# Side-chain replacements in a nanobody against a VOC domain protein

The starting design was a 123-residue nanobody, modelled with its CDR1 and CDR3 loops resting on strands and loops of a VOC domain-containing protein from Actinomycetota.

Target: MSPIAKFSLVAIDSRDPVALAEFYASITGWRIQPWQDDGWIELASEVGATIAFQKAPGHVPPQWPGDAHPQQLHLDFDVPDLDEGERRVLGIGARKTDLQPAPDNFRVFLDPAGHPFCLVRGA

Starting nanobody: EVQLVESGGGVVQPGGSLRLSCAASGFVFSVWSMYWYRQAAGIERELIASISDGGRTKYVDSVKGRFTISRDNSENTMYLQMNSLRAEDTGLYYCTAEPGEDGIFLSGRFRYWGQGTLVTVSS

Structure prediction before any mutation:
Amino acid sequence: MSPIAKFSLVAIDSRDPVALAEFYASITGWRIQPWQDDGWIELASEVGATIAFQKAPGHVPPQWPGDAHPQQLHLDFDVPDLDEGERRVLGIGARKTDLQPAPDNFRVFLDPAGHPFCLVRGA
Amino acid sequence: EVQLVESGGGVVQPGGSLRLSCAASGFVFSVWSMYWYRQAAGIERELIASISDGGRTKYVDSVKGRFTISRDNSENTMYLQMNSLRAEDTGLYYCTAEPGEDGIFLSGRFRYWGQGTLVTVSS
Repeated sequence: MSPIAKFSLVAIDSRDPVALAEFYASITGWRIQPWQDDGWIELASEVGATIAFQKAPGHVPPQWPGDAHPQQLHLDFDVPDLDEGERRVLGIGARKTDLQPAPDNFRVFLDPAGHPFCLVRGA
Repeated sequence: EVQLVESGGGVVQPGGSLRLSCAASGFVFSVWSMYWYRQAAGIERELIASISDGGRTKYVDSVKGRFTISRDNSENTMYLQMNSLRAEDTGLYYCTAEPGEDGIFLSGRFRYWGQGTLVTVSS
């Protein structure tokens, strides 16, 4: 059975997509693509993966942990060293959450728009 | 480092009882859901019982009324009380841990496994 579609990208809502694109560019080393207005910004890898950032002036971030305003999607990033990865993301504006379920294996942060994301100890 | 260590397995006659323990370390036990799986020879592992971080339990039909899962967060230990044992309960019993139900799915790709404890039900 042939696939219905090809995966294209994941889009992330925020009130400031330029700032958010710059944040994730610092994490990934991927390139922010040329843009004309801040309504839609693309961050693309050399191997074809893309994260997009969509302006959502009414965006309200989830509250993690908990079910009152649950997160629905999140990004994981592999790092060779959790302590160094943590230091570096905090230096570019991430905030570390109080709850860390397994801090020797992964650590949970909020991006500048309040989305939870993880750094994960990679191989 | 995360460790799950099962104990309490052994040889028992049909109709007998065993109590398995799963001692956990290296993570915040109270926010993780815990599971018992079993594997009979030549069969894939099967989930038999679960207990959420909040204490809610579930069982497969073949063990309902005979097995009781419990946890003691102060001892970082999960238990499986197995009563009215049958020959079909023979197998290697594993404990596992996954993030709990209150929005900790951010790194649900981590599932930790113990080494297993052998239960043999024979006359």

Numbering is sequential along each chain and follows no antibody scheme. In CDR1, F27, V28, V31 and W32 gathered around the target loop containing P101. In CDR3, I104 and L106 lay against target W64, R109 and F110 sat on the strands, and Y112 met target N105. All structures and binding outcomes here are predictions, with no experimental measurements behind them.

Each trial was compared with the baseline, the best design up to that point.

## Trial 1: R109E

Binder R109, which formed salt bridges with target D76 and D78 and lay against V120, became glutamate. Predicted binding was greatly reduced. No reliable pose emerged, but an acid facing these aspartates would probably be repelled.

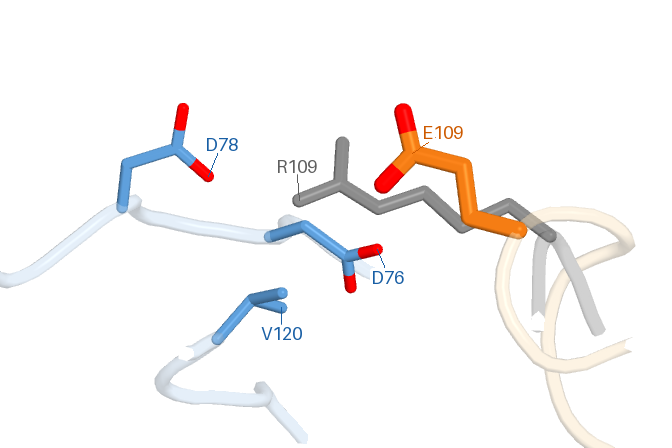
R109E near target D76, D78 and V120, with the old side chain gray, the new one orange and target residues blue. Each close-up shows one of several predicted models, with close polar atoms joined by dashes; the text follows the consensus of the predictions, so the two can differ.

## Trial 2: V28R

Arginine replaced binder V28, which touched target P101 and shared a backbone hydrogen bond with it. The variant ranked lower. Its placement was uncertain, so a poor fit between a long, charged side chain and the proline is only a guess.

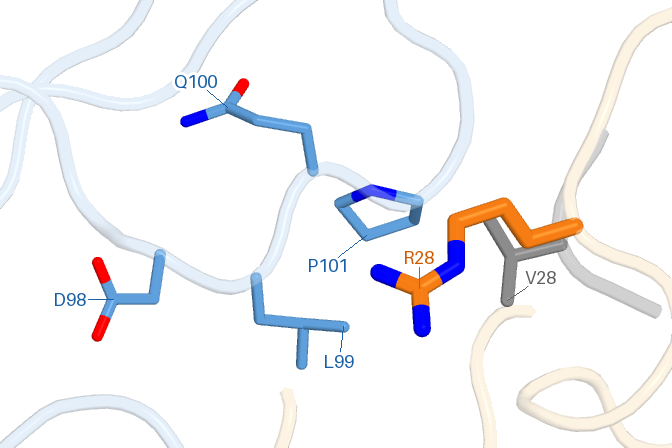
V28R beside target D98, L99, Q100 and P101.

## Trial 3: G103L

Binder G103, which only grazed target W64, G66 and D67, became leucine. The modelled interaction got stronger, and this design became the baseline. L103 contacted target W64 and P101, plausibly burying nonpolar surface that glycine had left open. Nearby, the backbone of binder F105 gained a hydrogen bond to target H74, while binder I104 and L106 lost their packing against target L99 and H74, respectively.

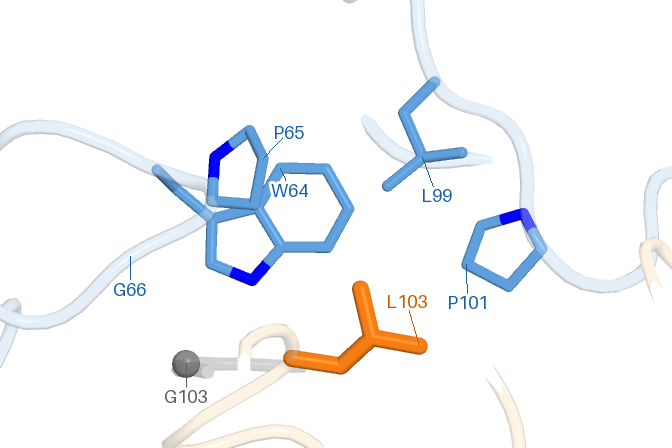
G103L with target W64, P65, G66, L99 and P101.

## Trial 4: Y112R

Binder Y112, resting against target N105, was changed to arginine. The result was expected to be a much weaker binder. R112 found no lasting partner, and the contacts of binder L106 shifted. A flat ring probably covers the asparagine better than a flexible, charged chain.

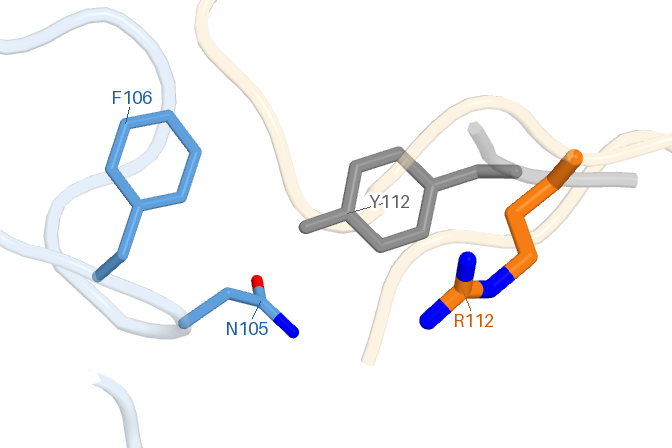
Y112R beside target N105 and F106.

## Trial 5: L103F

Phenylalanine took the place of binder L103 against target W64 and P101. This was predicted to weaken binding. The ring kept those partners and added target P65 and L99, so wider contact did not help; its rigid bulk may have fitted less comfortably.

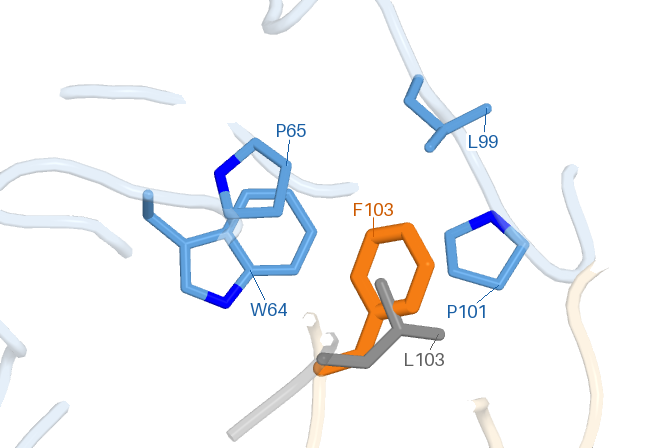
L103F among target W64, P65, L99 and P101.

## Trial 6: S107I

Binder S107, in marginal contact with target H74 and D76, became isoleucine. Predicted binding was improved, and S107I joined G103L in the baseline. I107 lay against target P101 and F106, probably extending the hydrophobic interface.

The surrounding loop adjusted too. Binder L106 regained its packing against target H74 and took over the backbone hydrogen bond from binder F105, which now touched target D67. Binder R109 lost its salt bridge to target D78.

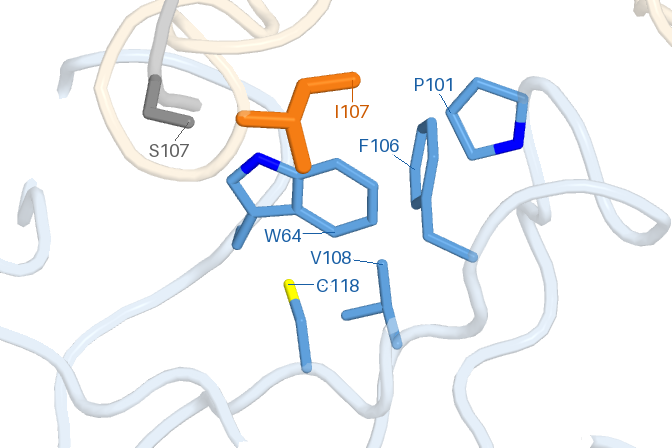
S107I with target W64, P101, F106, V108 and C118, the old binder superimposed on the new pose.

## Trial 7: L106S

Serine replaced binder L106, which nestled among target W64, H74, V108, P116 and C118, its backbone hydrogen-bonded to H74. The design ranked far lower. S106 merely brushed target Q71 and H74, suggesting that a small polar group left this largely nonpolar pocket empty.

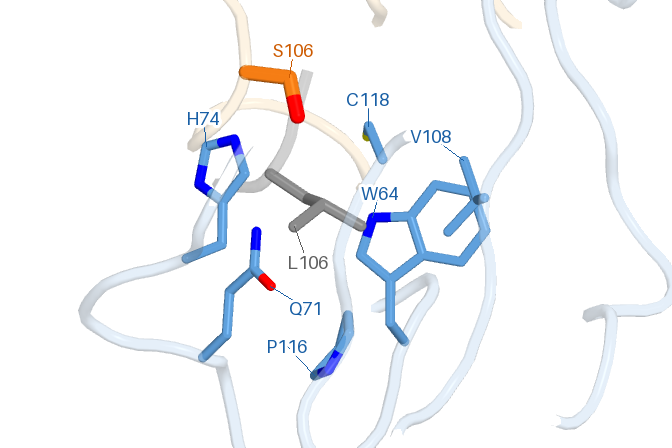
L106S with target W64, Q71, H74, V108, P116 and C118.

## Trial 8: L106M

Binder L106, in the same pocket, next became methionine. The modelled interaction got weaker. M106 preserved the backbone hydrogen bond and most of the packing, exchanging target C118 for F117. Leucine's compact, branched shape may fit better than a flexible chain of similar volume.

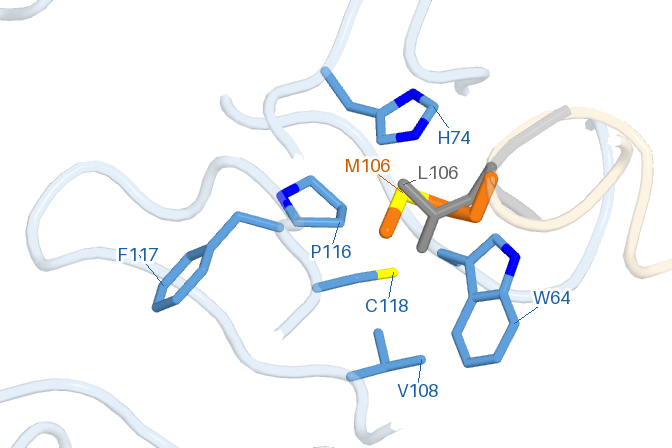
L106M with target W64, H74, V108, P116, F117 and C118.

## Trial 9: W32Y

Tyrosine replaced binder W32, which contacted target P101 and F106 and donated a hydrogen bond to the P101 backbone. Predicted binding was reduced. Y32 retained only the packing against P101. Binder E1 and V2 lost backbone hydrogen bonds to target D104 and N105, and binder Y112 traded packing against N105 for a hydrogen bond. These changes alone do not establish the cause.

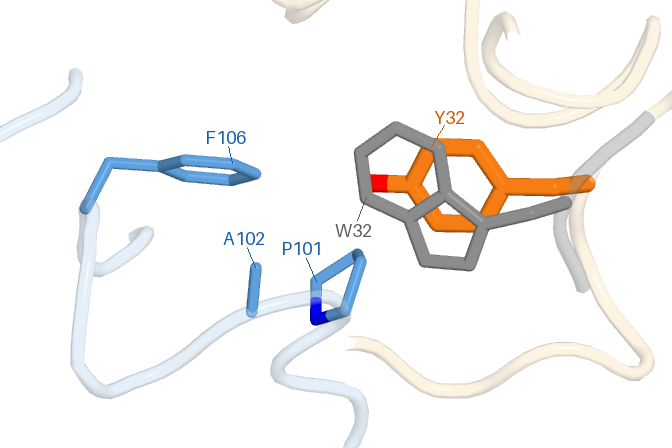
W32Y near target P101, A102 and F106.

## Trial 10: V28Y

Binder V28, still against target P101, was changed to tyrosine. This variant was expected to be a weaker binder. Y28 kept the packing and backbone hydrogen bond and reached target L99, while binder V31 gained contact with P101. Nothing in those contacts explains the decline.

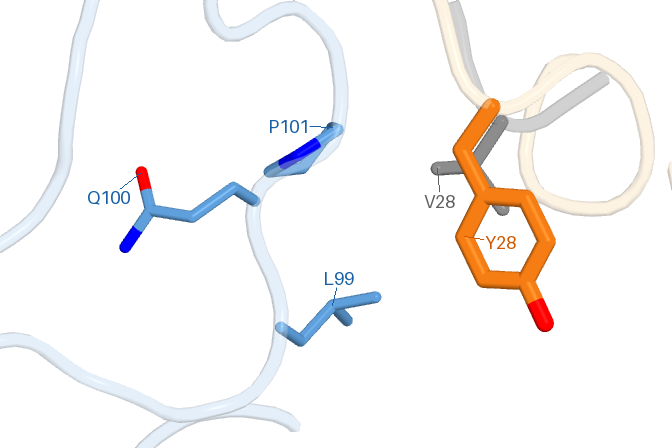
V28Y beside target L99, Q100 and P101.

## Trial 11: W32F

Phenylalanine was tried in place of binder W32, against target P101 and F106. Predicted binding was essentially unchanged, and the baseline kept tryptophan. F32 touched only P101, and binder E1, V2 and Y112 changed as they had with tyrosine. Binder D102 also approached the like charge of target D67.

The indole hydrogen bond therefore seemed dispensable, and tyrosine's penalty may have come from its hydroxyl.

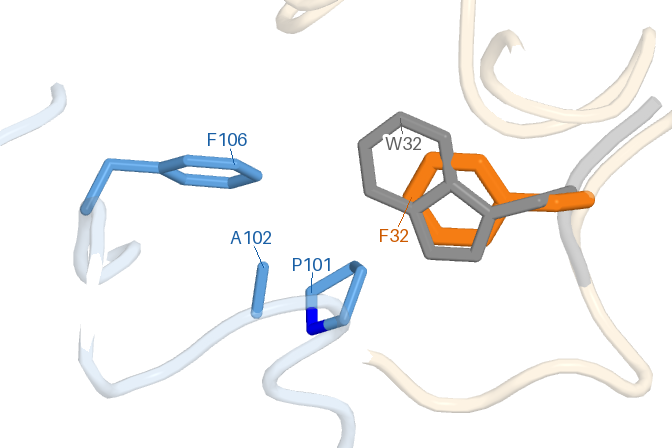
W32F near target P101, A102 and F106.

## Trial 12: W32L

Binder W32 then became leucine, placing an aliphatic group where the indole had met target P101 and F106. The modelled interaction got much weaker. There was no trustworthy pose, but the series suggests that the proline is best matched by an aromatic face.

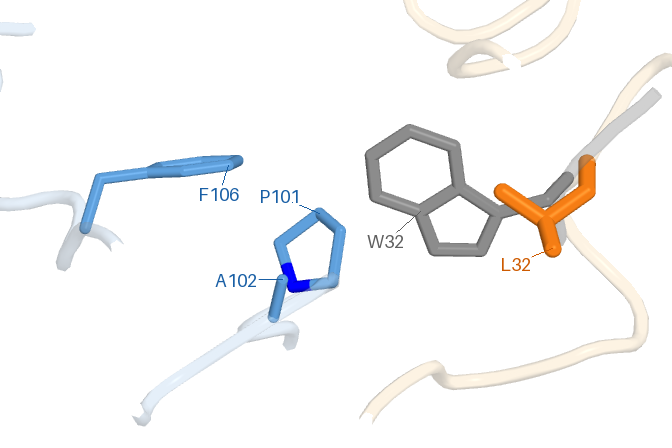
W32L near target P101, A102 and F106.

## Trial 13: F110Y

Binder F110, lying on target F106 and V120, became tyrosine. The design ranked lower. Y110 kept that packing and added a hydrogen bond to target D76, which perhaps failed to repay the cost of stripping water from the polar groups.

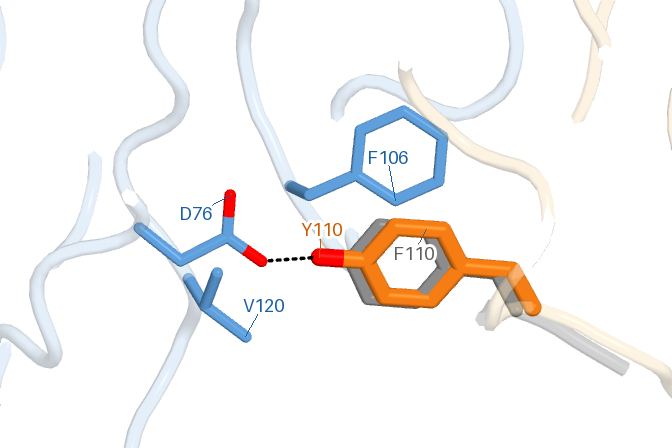
F110Y with target D76, F106 and V120.

## Trial 14: F105R

Arginine replaced binder F105, which leaned on target D67. The variant ranked about level with the baseline and was not carried forward. R105 formed a salt bridge with D67, touched target P70 and made a backbone hydrogen bond to target Q71. Competition from water may have left the ion pair worth little.

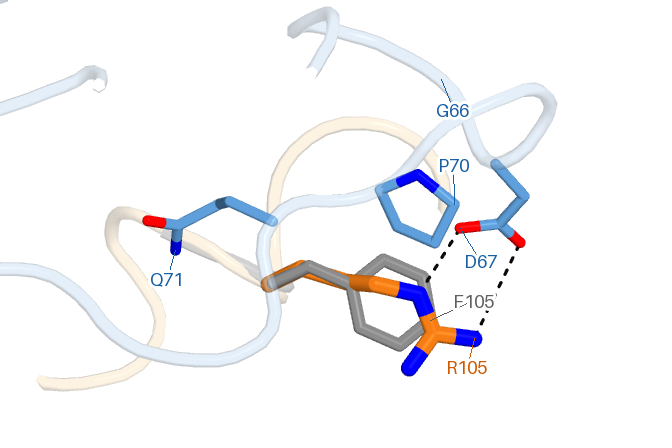
F105R beside target G66, D67, P70 and Q71.

## Trial 15: L106F

Binder L106, in the pocket lined by target W64, H74 and V108, became phenylalanine. The replacement was predicted to weaken binding. The new ring touched only target F106 and C118, and binder F105 and I107 lost their packing, although binder R109 gained contact with target V120. The ring was probably too large to fit without displacing the loop.

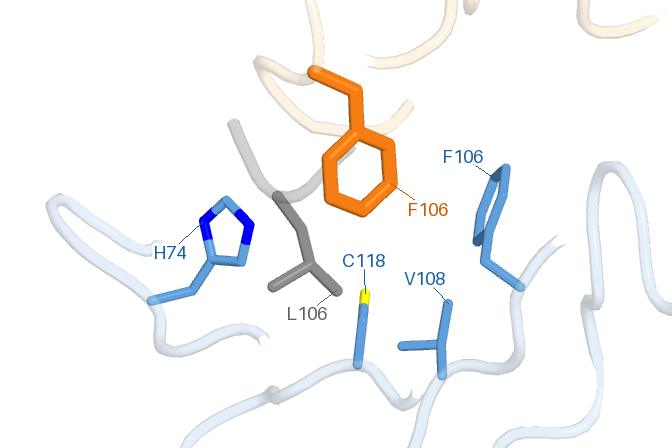
L106F with target H74, F106, V108 and C118, the old binder superimposed on the new pose.

## Trial 16: L103W

Tryptophan replaced binder L103 at target W64 and P101. Predicted binding was sharply reduced. W103 kept those contacts, reached target L99 and F106, and made a backbone hydrogen bond to W64. Binder V31 and Y112 gained contacts, but E1 and V2 lost their backbone hydrogen bonds and D102 its packing against target G66. Together with L103F, this suggests a penalty that grows with bulk beyond leucine.

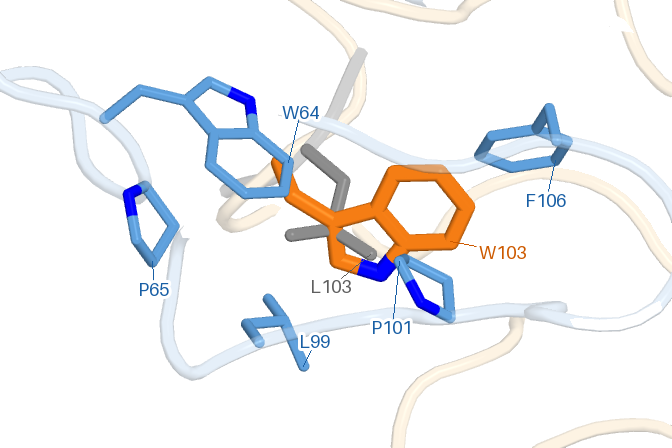
L103W among target W64, P65, L99, P101 and F106.

## Trial 17: D102Y

Binder D102, which touched target G66 and shared a backbone hydrogen bond with it, became tyrosine. The modelled interaction got weaker. Y102 preserved those interactions and added target P65 and L99, so the contacts leave the result unexplained.

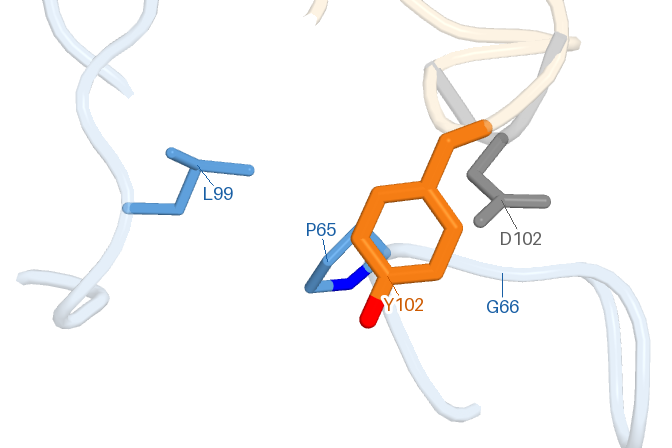
D102Y beside target P65, G66 and L99.

## The final design: G103L/S107I

The best design carried G103L/S107I and ranked far higher than the start. Its interface was predicted with moderate confidence.

Final nanobody: EVQLVESGGGVVQPGGSLRLSCAASGFVFSVWSMYWYRQAAGIERELIASISDGGRTKYVDSVKGRFTISRDNSENTMYLQMNSLRAEDTGLYYCTAEPGEDLIFLIGRFRYWGQGTLVTVSS

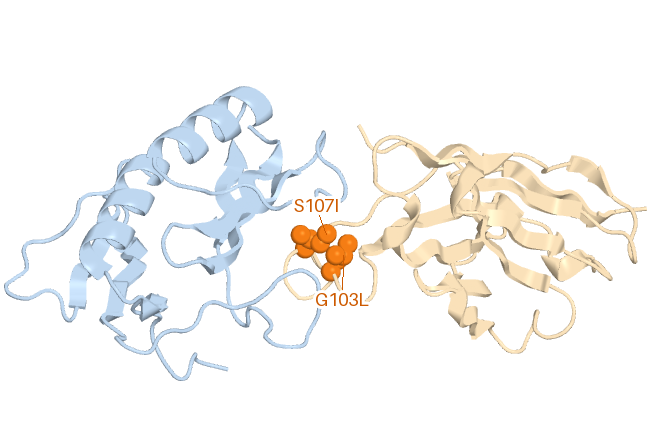
The final complex, with the target pale blue, the binder pale orange and the G103L/S107I side chains as orange spheres.

## What this target wants from a binder

The predictions favor medium-sized, branched hydrophobic side chains in CDR3: leucine at 103 against target W64 and P101, leucine at 106 in the pocket by target H74 and V108, and isoleucine at 107 over target P101 and F106. Around these, they favor binder V28 and either tryptophan or phenylalanine at 32 against target P101, binder R109 opposite target D76, binder F110 on target F106 and V120, and binder Y112 on target N105. Binder position 105 accepted phenylalanine or arginine.

They argue most strongly against an acid at 109, serine at 106, leucine at 32, arginine at 112 and tryptophan at 103. New aromatic rings at 28, 102, 103 and 106 were all disfavored, as were added hydroxyls at 32 and 110, even where the replacement made additional contacts.